A phenylalanine on a helix of the target, a single-stranded DNA binding protein, stands out at this site, where a cluster of aromatic side chains lies beside a β-strand rich in lysine and arginine. The binder is a 69-residue minibinder. All structures and outcomes here are computed, with no measured affinity behind them.

Target sequence: MNFNLNLQGAQELGNYMQPGSYSVKIKNFESKNSKNGHPQFAITFIHKEEGEFTHYANGDTSNDFAKNWLYTFLKAIGINDNNGQFNFTERDVIGKPINIELERKHNDYTDKWNTVLKRFWKFEGTAVYEKVGIKENEKNDSNESSNNSNVNNNPFENTNNSIDISDDDLPF

Starting binder: SLYELTKEEVEEFVEEKKEEIIEEFKEAGFKEKDIRVFVNVEELGPDFYDINFAVIIKSKGDLEFILIN

The two are predicted to dock like this:
């Protein structure tokens, strides 16, 4: 018997990084649209001991926060601009080191806990490795595993539909 | 974070919070020119807002992103 199955959109389940601070590498950098059709970048970080974490960055560069976030990210991984213009490929991003901090954050609207990208900065030559973990009161379910969770890590949390109140031309 | 505020109160709250964030980073040793605060304001209903802040700081020529709780 021959089977022809369309399994597009299926994702391999894997270890997700827990809250903490880590030196990681970029595993994947992919241009996508959100479920609502908004532009996004799906950025996957990988740590050899702790697994993977995917962050969805707002890809709407007309938004001031999204623009400055991407600028800061690209500079942190060593990609330079020409007067604010970036010209790079996925190959330039994949494999680059970066430091990240992940934290557990409660979403008051959904009443769910998610592991989120709290902080990132340039890799400084010495590895950062400080695991924090998930506290019992930060679990969505009393049987949620601290090491291997299928709980939605908010793949669309970074999708902003807001307008930045401040348009600051200061020397950033 | 969720707040029950009028629209006018949101504007005042945002400005006061920005100043507080800037002062916290200045106390940590950053210069004001190296601190940039971003805010996201989403109206969920009448007088009901989800307000979130983030910071980009510059240290020794390098940039750092920080989500504020």
């Amino acid at each position: 018997m021959n089977f022809n199955l369309n399994l597009q959109g299926a994702q391999e389940l894997g270890n997700y990084m827990q809250p903490g601070s880590y030196s990681v590498k970029i595993k994947n950098f992919e241009s996508k649209n959100s479920k609502n059709g908004h532009p996004q970048f799906a950025i996957t970080f990988i740590h050899k001991e702790e697994g993977e974490f995917t962050h969805y960055a707002n890809g709407d560069t007309s938004n001031d926060f999204a623009k400055n976030w991407l600028y800061t990210f690209l500079k942190a991984i060593g990609i330079n601009d020409n007067n604010g213009q970036f010209n790079f490929t996925e190959r330039d991003v994949i494999g680059k080191p970066i430091n990240i901090e992940l934290e557990r954050k409660h979403n008051d609207y959904t009443d769910k806990w998610n592991t989120v990208l709290k902080r990132f900065w340039k890799f400084e030559g010495t590895a950062v490795y400080e695991k924090v973990g998930i506290k019992e009161n930060e679990k969505n379910d009393s049987n949620e595993s601290s090491n291997n969770s299928n709980v939605n890590n908010n793949p669309f949390e970074n999708t902003n539909n807001s307008i930045d109140i401040s348009d600051d031309d200061l020397p950033f | 974070s969720l707040y029950e505020l009028t629209k006018e109160e949101v504007e005042e709250f945002v400005e006061e919070k920005k100043e507080e964030i800037i002062e916290e980073f200045k106390e940590a040793g950053f210069k004001e020119k190296d601190i940039r605060v971003f805010v996201n304001v989403e109206e969920l209903g009448p007088d009901f807002y989800d307000i979130n802040f983030a910071v980009i700081i510059k240290s020794k020529g390098d940039l750092e992103f920080i989500l504020i709780n």

In the starting model, the binder's fourth strand pairs with the target's strand, binder Phe65 and Leu67 forming backbone hydrogen bonds with target Phe120 and Lys118. The second and third strands cover the helical patch around the target's own Phe65. Each mutant is built on the running best, initially this design, and compared with it.

Ile56→Tyr + Phe65→Ile scores far below the start in silico. Binder Ile56, on the third strand, originally rests against target Asn68, Thr72 and Phe172, while binder Phe65 nestles among target Phe65, Trp69 and Phe120. The mutant cannot be placed reliably on the target. Crowding at position 56 or lost aromatic packing at 65 could be responsible, but the two cannot be separated.

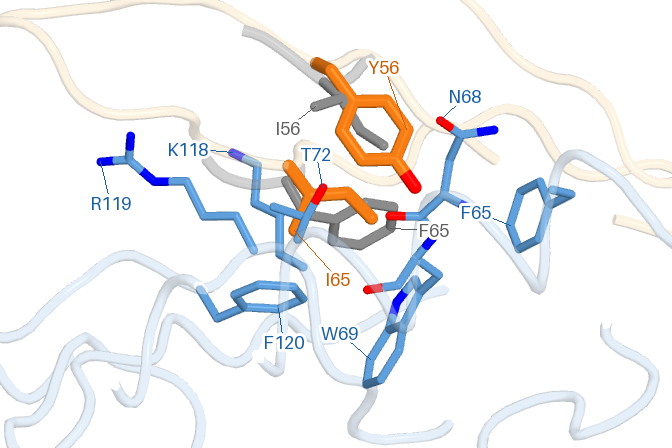
Phe65→Ile and Ile56→Tyr are shown near target Phe65, Asn68, Trp69 and Phe120, with old side chains gray, new ones orange and target residues blue. Throughout, dashed lines are the polar contacts of just the one model drawn; the description keeps to bonds found in a majority of the models.

With Val41→Met, on the second strand, predicted affinity is lower. Valine only grazes Ser162 and Ile165 in the target's C-terminal tail, whereas methionine lies against Ile163. That added hydrophobic contact does not explain the decline.

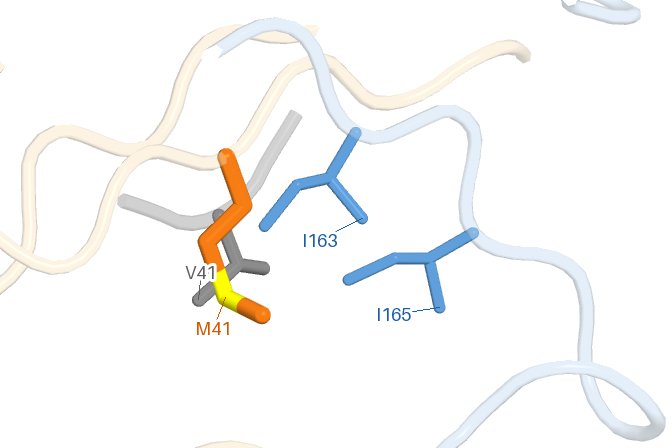
Val41→Met appears beside target Ile163 and Ile165.

Asn40→Ser + Ile66→Trp underperforms in silico. On the second strand, Asn40 hydrogen-bonds to target Ser162; the shorter serine meets Phe156 instead. On the fourth, tryptophan keeps isoleucine's contact with target Arg119 and extends to Lys118. Binder Val14 also leaves target Ile165. The lost hydrogen bond may matter, although neither mutation is tested alone.

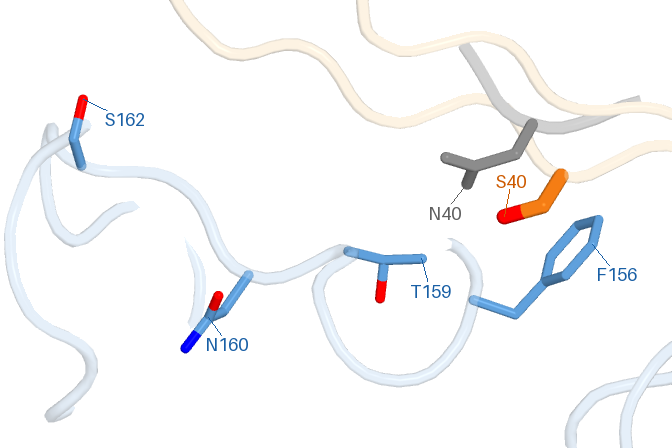
Asn40→Ser is drawn with target Phe156, Thr159, Asn160 and Ser162.

Leu2→Ile + Arg36→Lys leaves predicted affinity about the same. Isoleucine on the first strand retains leucine's contact with target Asp108 and adds Tyr109, and lysine on the second leans on target Phe172 as arginine does. Both mutations conserve side-chain character, which may account for the tolerance.

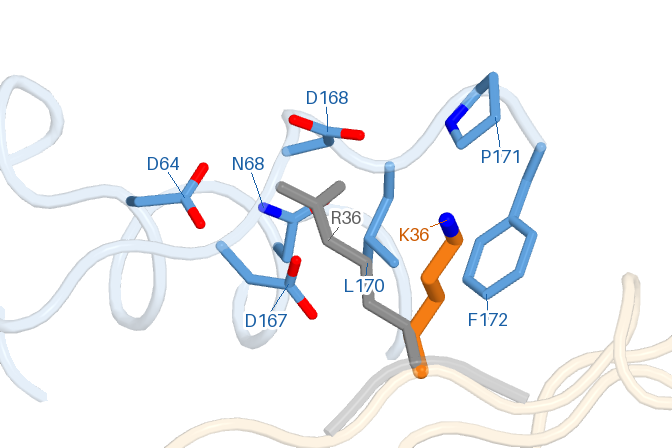
Arg36→Lys is shown among target residues including Asp64, Asn68 and Phe172.

Val41→Glu scores level with the running best in silico. The glutamate finds no lasting partner, and the binder shifts: Asn40 reaches target Phe65, while Leu2, Val14 and Arg36 part from target Asp108, Ile165 and Phe172, respectively. A hydrophobic contact from position 41 thus appears dispensable.

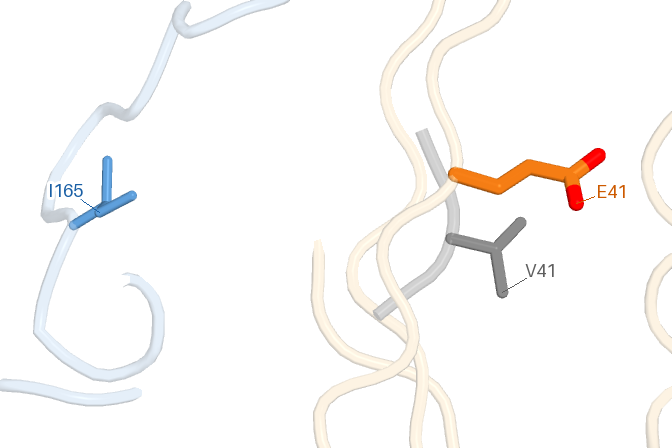
Val41→Glu is pictured with target Ile165.

Phe38→Gly + Leu63→Ile is expected to reduce affinity sharply. In the running best, Phe38 on the second strand covers target Asp64, Phe65 and Asn68, and Leu63 on the fourth lies against target Tyr71, Thr72 and Phe172. No dependable binding arrangement emerges for the mutant. Glycine removes the side chain and tends to destabilize strands, and β-branched isoleucine may fit differently from leucine, so either could contribute.

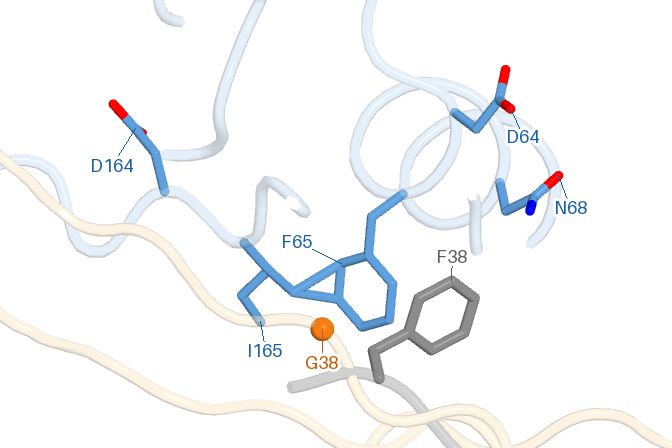
Phe38→Gly is seen with target residues including Asp64, Phe65 and Asn68.

For Leu44→Phe, predicted affinity is essentially unchanged. Both side chains reach target Tyr109 from the second strand, and the aromatic ring apparently offers nothing beyond what leucine supplies.

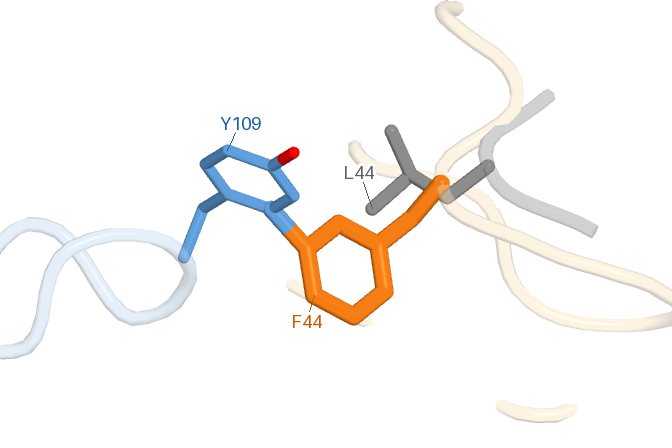
Leu44→Phe appears next to target Tyr109.

Arg36→Lys alone makes no clear difference in silico. The arginine's contact with target Phe172 gives way to a glancing approach to Asn68, suggesting that this hold on the tail contributes little.

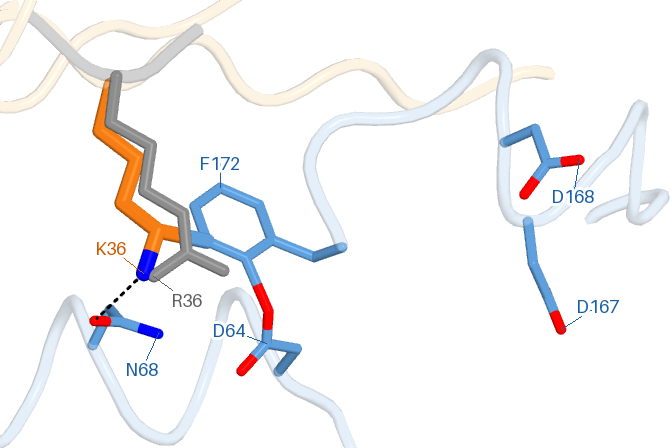
Arg36→Lys is drawn with target Asp64, Asn68, Asp167, Asp168 and Phe172.

Leu63→Ala has lower predicted affinity. Where leucine spans target Tyr71, Thr72 and Phe172, alanine merely brushes Thr72. The binder moves, bringing its Phe48 onto target Tyr109 and releasing the contacts of Leu2, Val14 and Arg36 with Asp108, Ile165 and Phe172. Val41→Glu sheds those same contacts without penalty, so the missing leucine bulk is the likelier cause.

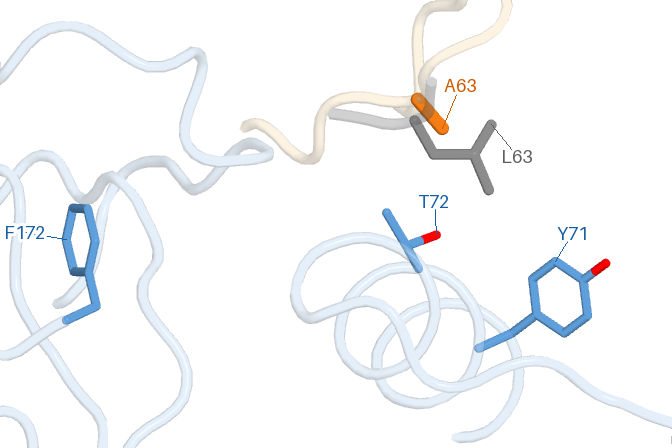
Leu63→Ala is shown against target Tyr71, Thr72 and Phe172.

Ile35→Tyr outperforms the start in silico and becomes the running best. Neither residue at this second-strand position keeps a stable contact with the target, so the effect seems indirect. The binder settles differently, with Asn40 hydrogen-bonding to target Asn63 and touching target Phe65, and Phe48 meeting target Tyr109. The contacts of Leu2, Val14 and Arg36 with target Asp108, Ile165 and Phe172 again disappear. Closer engagement around the helix may underlie the gain, but the contacts do not reveal how tyrosine brings it about.

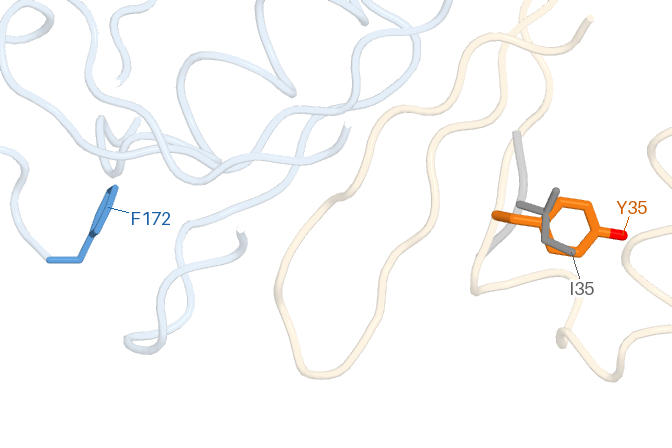
Ile35→Tyr is pictured with target Phe172.

Arg36→Lys + Phe38→Val, added to the Tyr35 design, is expected to enhance affinity, and both mutations are carried forward. Arg36 has no steady partner in this background, whereas lysine hydrogen-bonds to target Asn68. Valine keeps phenylalanine's packing against target Phe65 and Asn68 but no longer reaches Asp64. Plausibly, a compact residue that favors strands covers the patch adequately while leaving room for lysine to reach the asparagine. Arg36→Lys was neutral earlier, but in another background, so neither mutation can take sole credit.

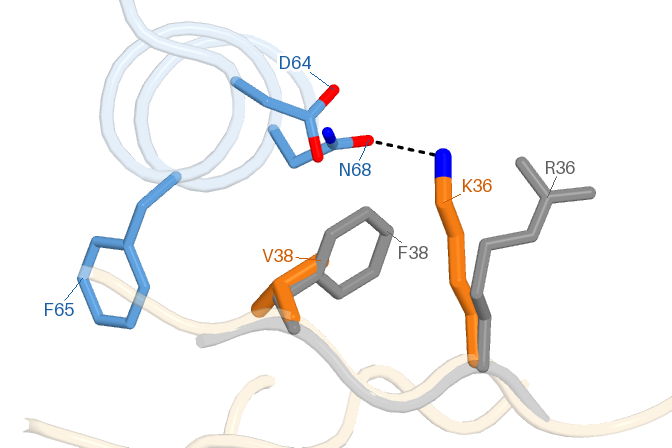
Phe38→Val and Arg36→Lys appear with target Asp64, Phe65 and Asn68.

Glu43→Gln matches the new running best in silico and is not retained. Neither side chain engages the target consistently from this second-strand position, which may be why removing the charge matters little.

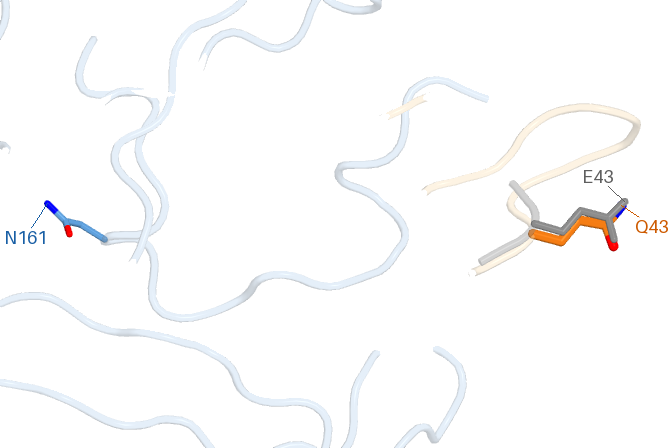
Glu43→Gln is drawn near target Asn161.

With Glu43→Asn, predicted affinity again holds steady. The shorter amide also lacks a stable partner. A shift of the binder lets its Asn52 hydrogen-bond to target Lys105, without evident net benefit, and Glu43 stays.

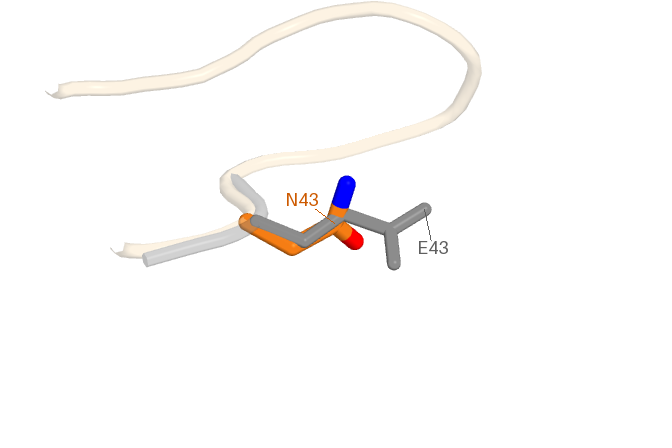
Glu43→Asn is shown with the old binder overlaid on the new pose and no target residue near enough to draw.

Leu2→Ile + Val39→Ala performs on a par with the running best in silico and is set aside. Residue 2 adds target Asp108 to its Tyr109 contact, and residue 39, on the second strand, only skims target Phe65 in either form. The binder repositions so that Val14 meets target Ile165 and Val41 packs and pairs its backbone with target Ile163, while Asn40 loses its bond to Asn63. These changes may offset one another, or the tail contacts may be worth little.

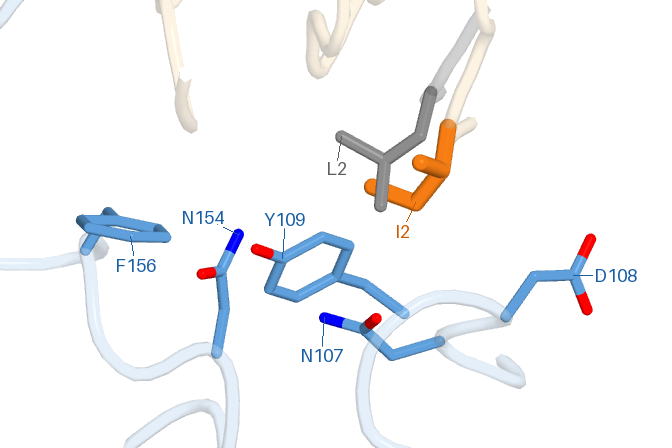
Leu2→Ile is seen with target residues including Asn107, Asp108 and Tyr109.

Asn40→Asp has no appreciable effect on predicted affinity, and asparagine is kept. The similarly shaped aspartate preserves both the hydrogen bond to target Asn63 and the packing against target Phe65. Shape and the ability to accept a hydrogen bond seem to count for more here than charge.

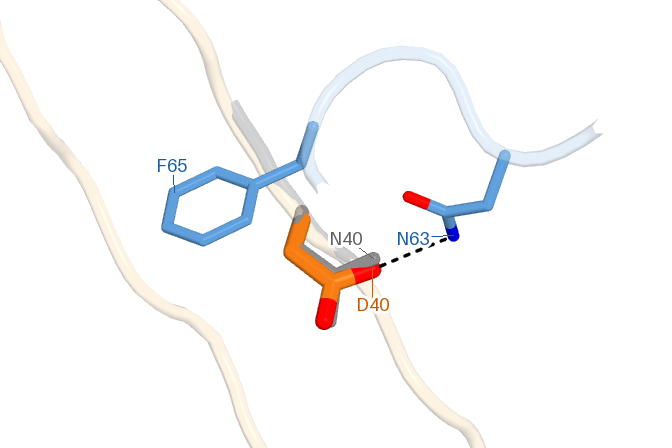
Asn40→Asp appears beside target Asn63 and Phe65.

Phe48→Ser scores about even with the running best in silico and is not adopted. Serine gives up the third-strand contact with target Tyr109, but the binder adjusts: Leu44 takes up Tyr109, Leu2 touches target Asp108, and Asn52 hydrogen-bonds to target Lys105. These replacements may compensate for the missing ring.

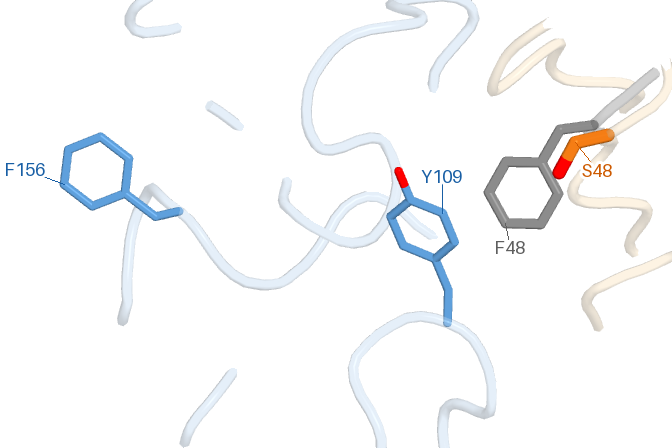
Phe48→Ser is pictured with target Tyr109 and Phe156.

The best design overall carries Ile35→Tyr + Arg36→Lys + Phe38→Val. Its predicted affinity is far higher than that of the start, and its interface is modelled with confidence.

Final binder: SLYELTKEEVEEFVEEKKEEIIEEFKEAGFKEKDYKVVVNVEELGPDFYDINFAVIIKSKGDLEFILIN

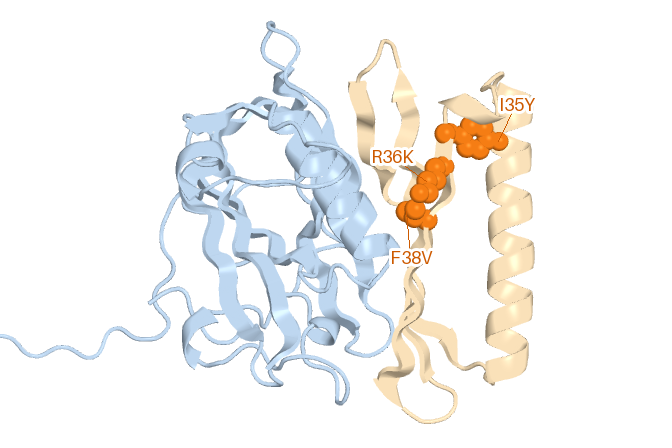
The whole final complex is shown with the target pale blue, the binder pale orange and the side chains that differ from the start as orange spheres.

The predictions favor a binder whose fourth strand pairs with the target backbone at Lys118 and Phe120. Along that strand, aromatic Phe65 sits among target Phe65, Trp69 and Phe120, and a leucine-sized hydrophobe at 63 covers target Tyr71 and Thr72. Acidic Asp62 and Glu64 form salt bridges with target Lys122 and Arg119, although neither is tested by mutation.

Over the target's helix, the favored design combines a hydrogen-bond donor at 36 for target Asn68, compact hydrophobic residues at 38, 54 and 56, and asparagine or aspartate at 40 for target Asn63, with tyrosine at 35 apparently helping indirectly. Binder positions 2, 39, 43, 44 and 48 tolerate the mutations tried, and extra contacts with the target's tail bring no predicted gain. The predictions disfavor alanine at 63, methionine at 41 and the pair Asn40→Ser + Ile66→Trp, and most strongly the pairs Ile56→Tyr + Phe65→Ile and Phe38→Gly + Leu63→Ile, both of which alter the hydrophobic center of the interface.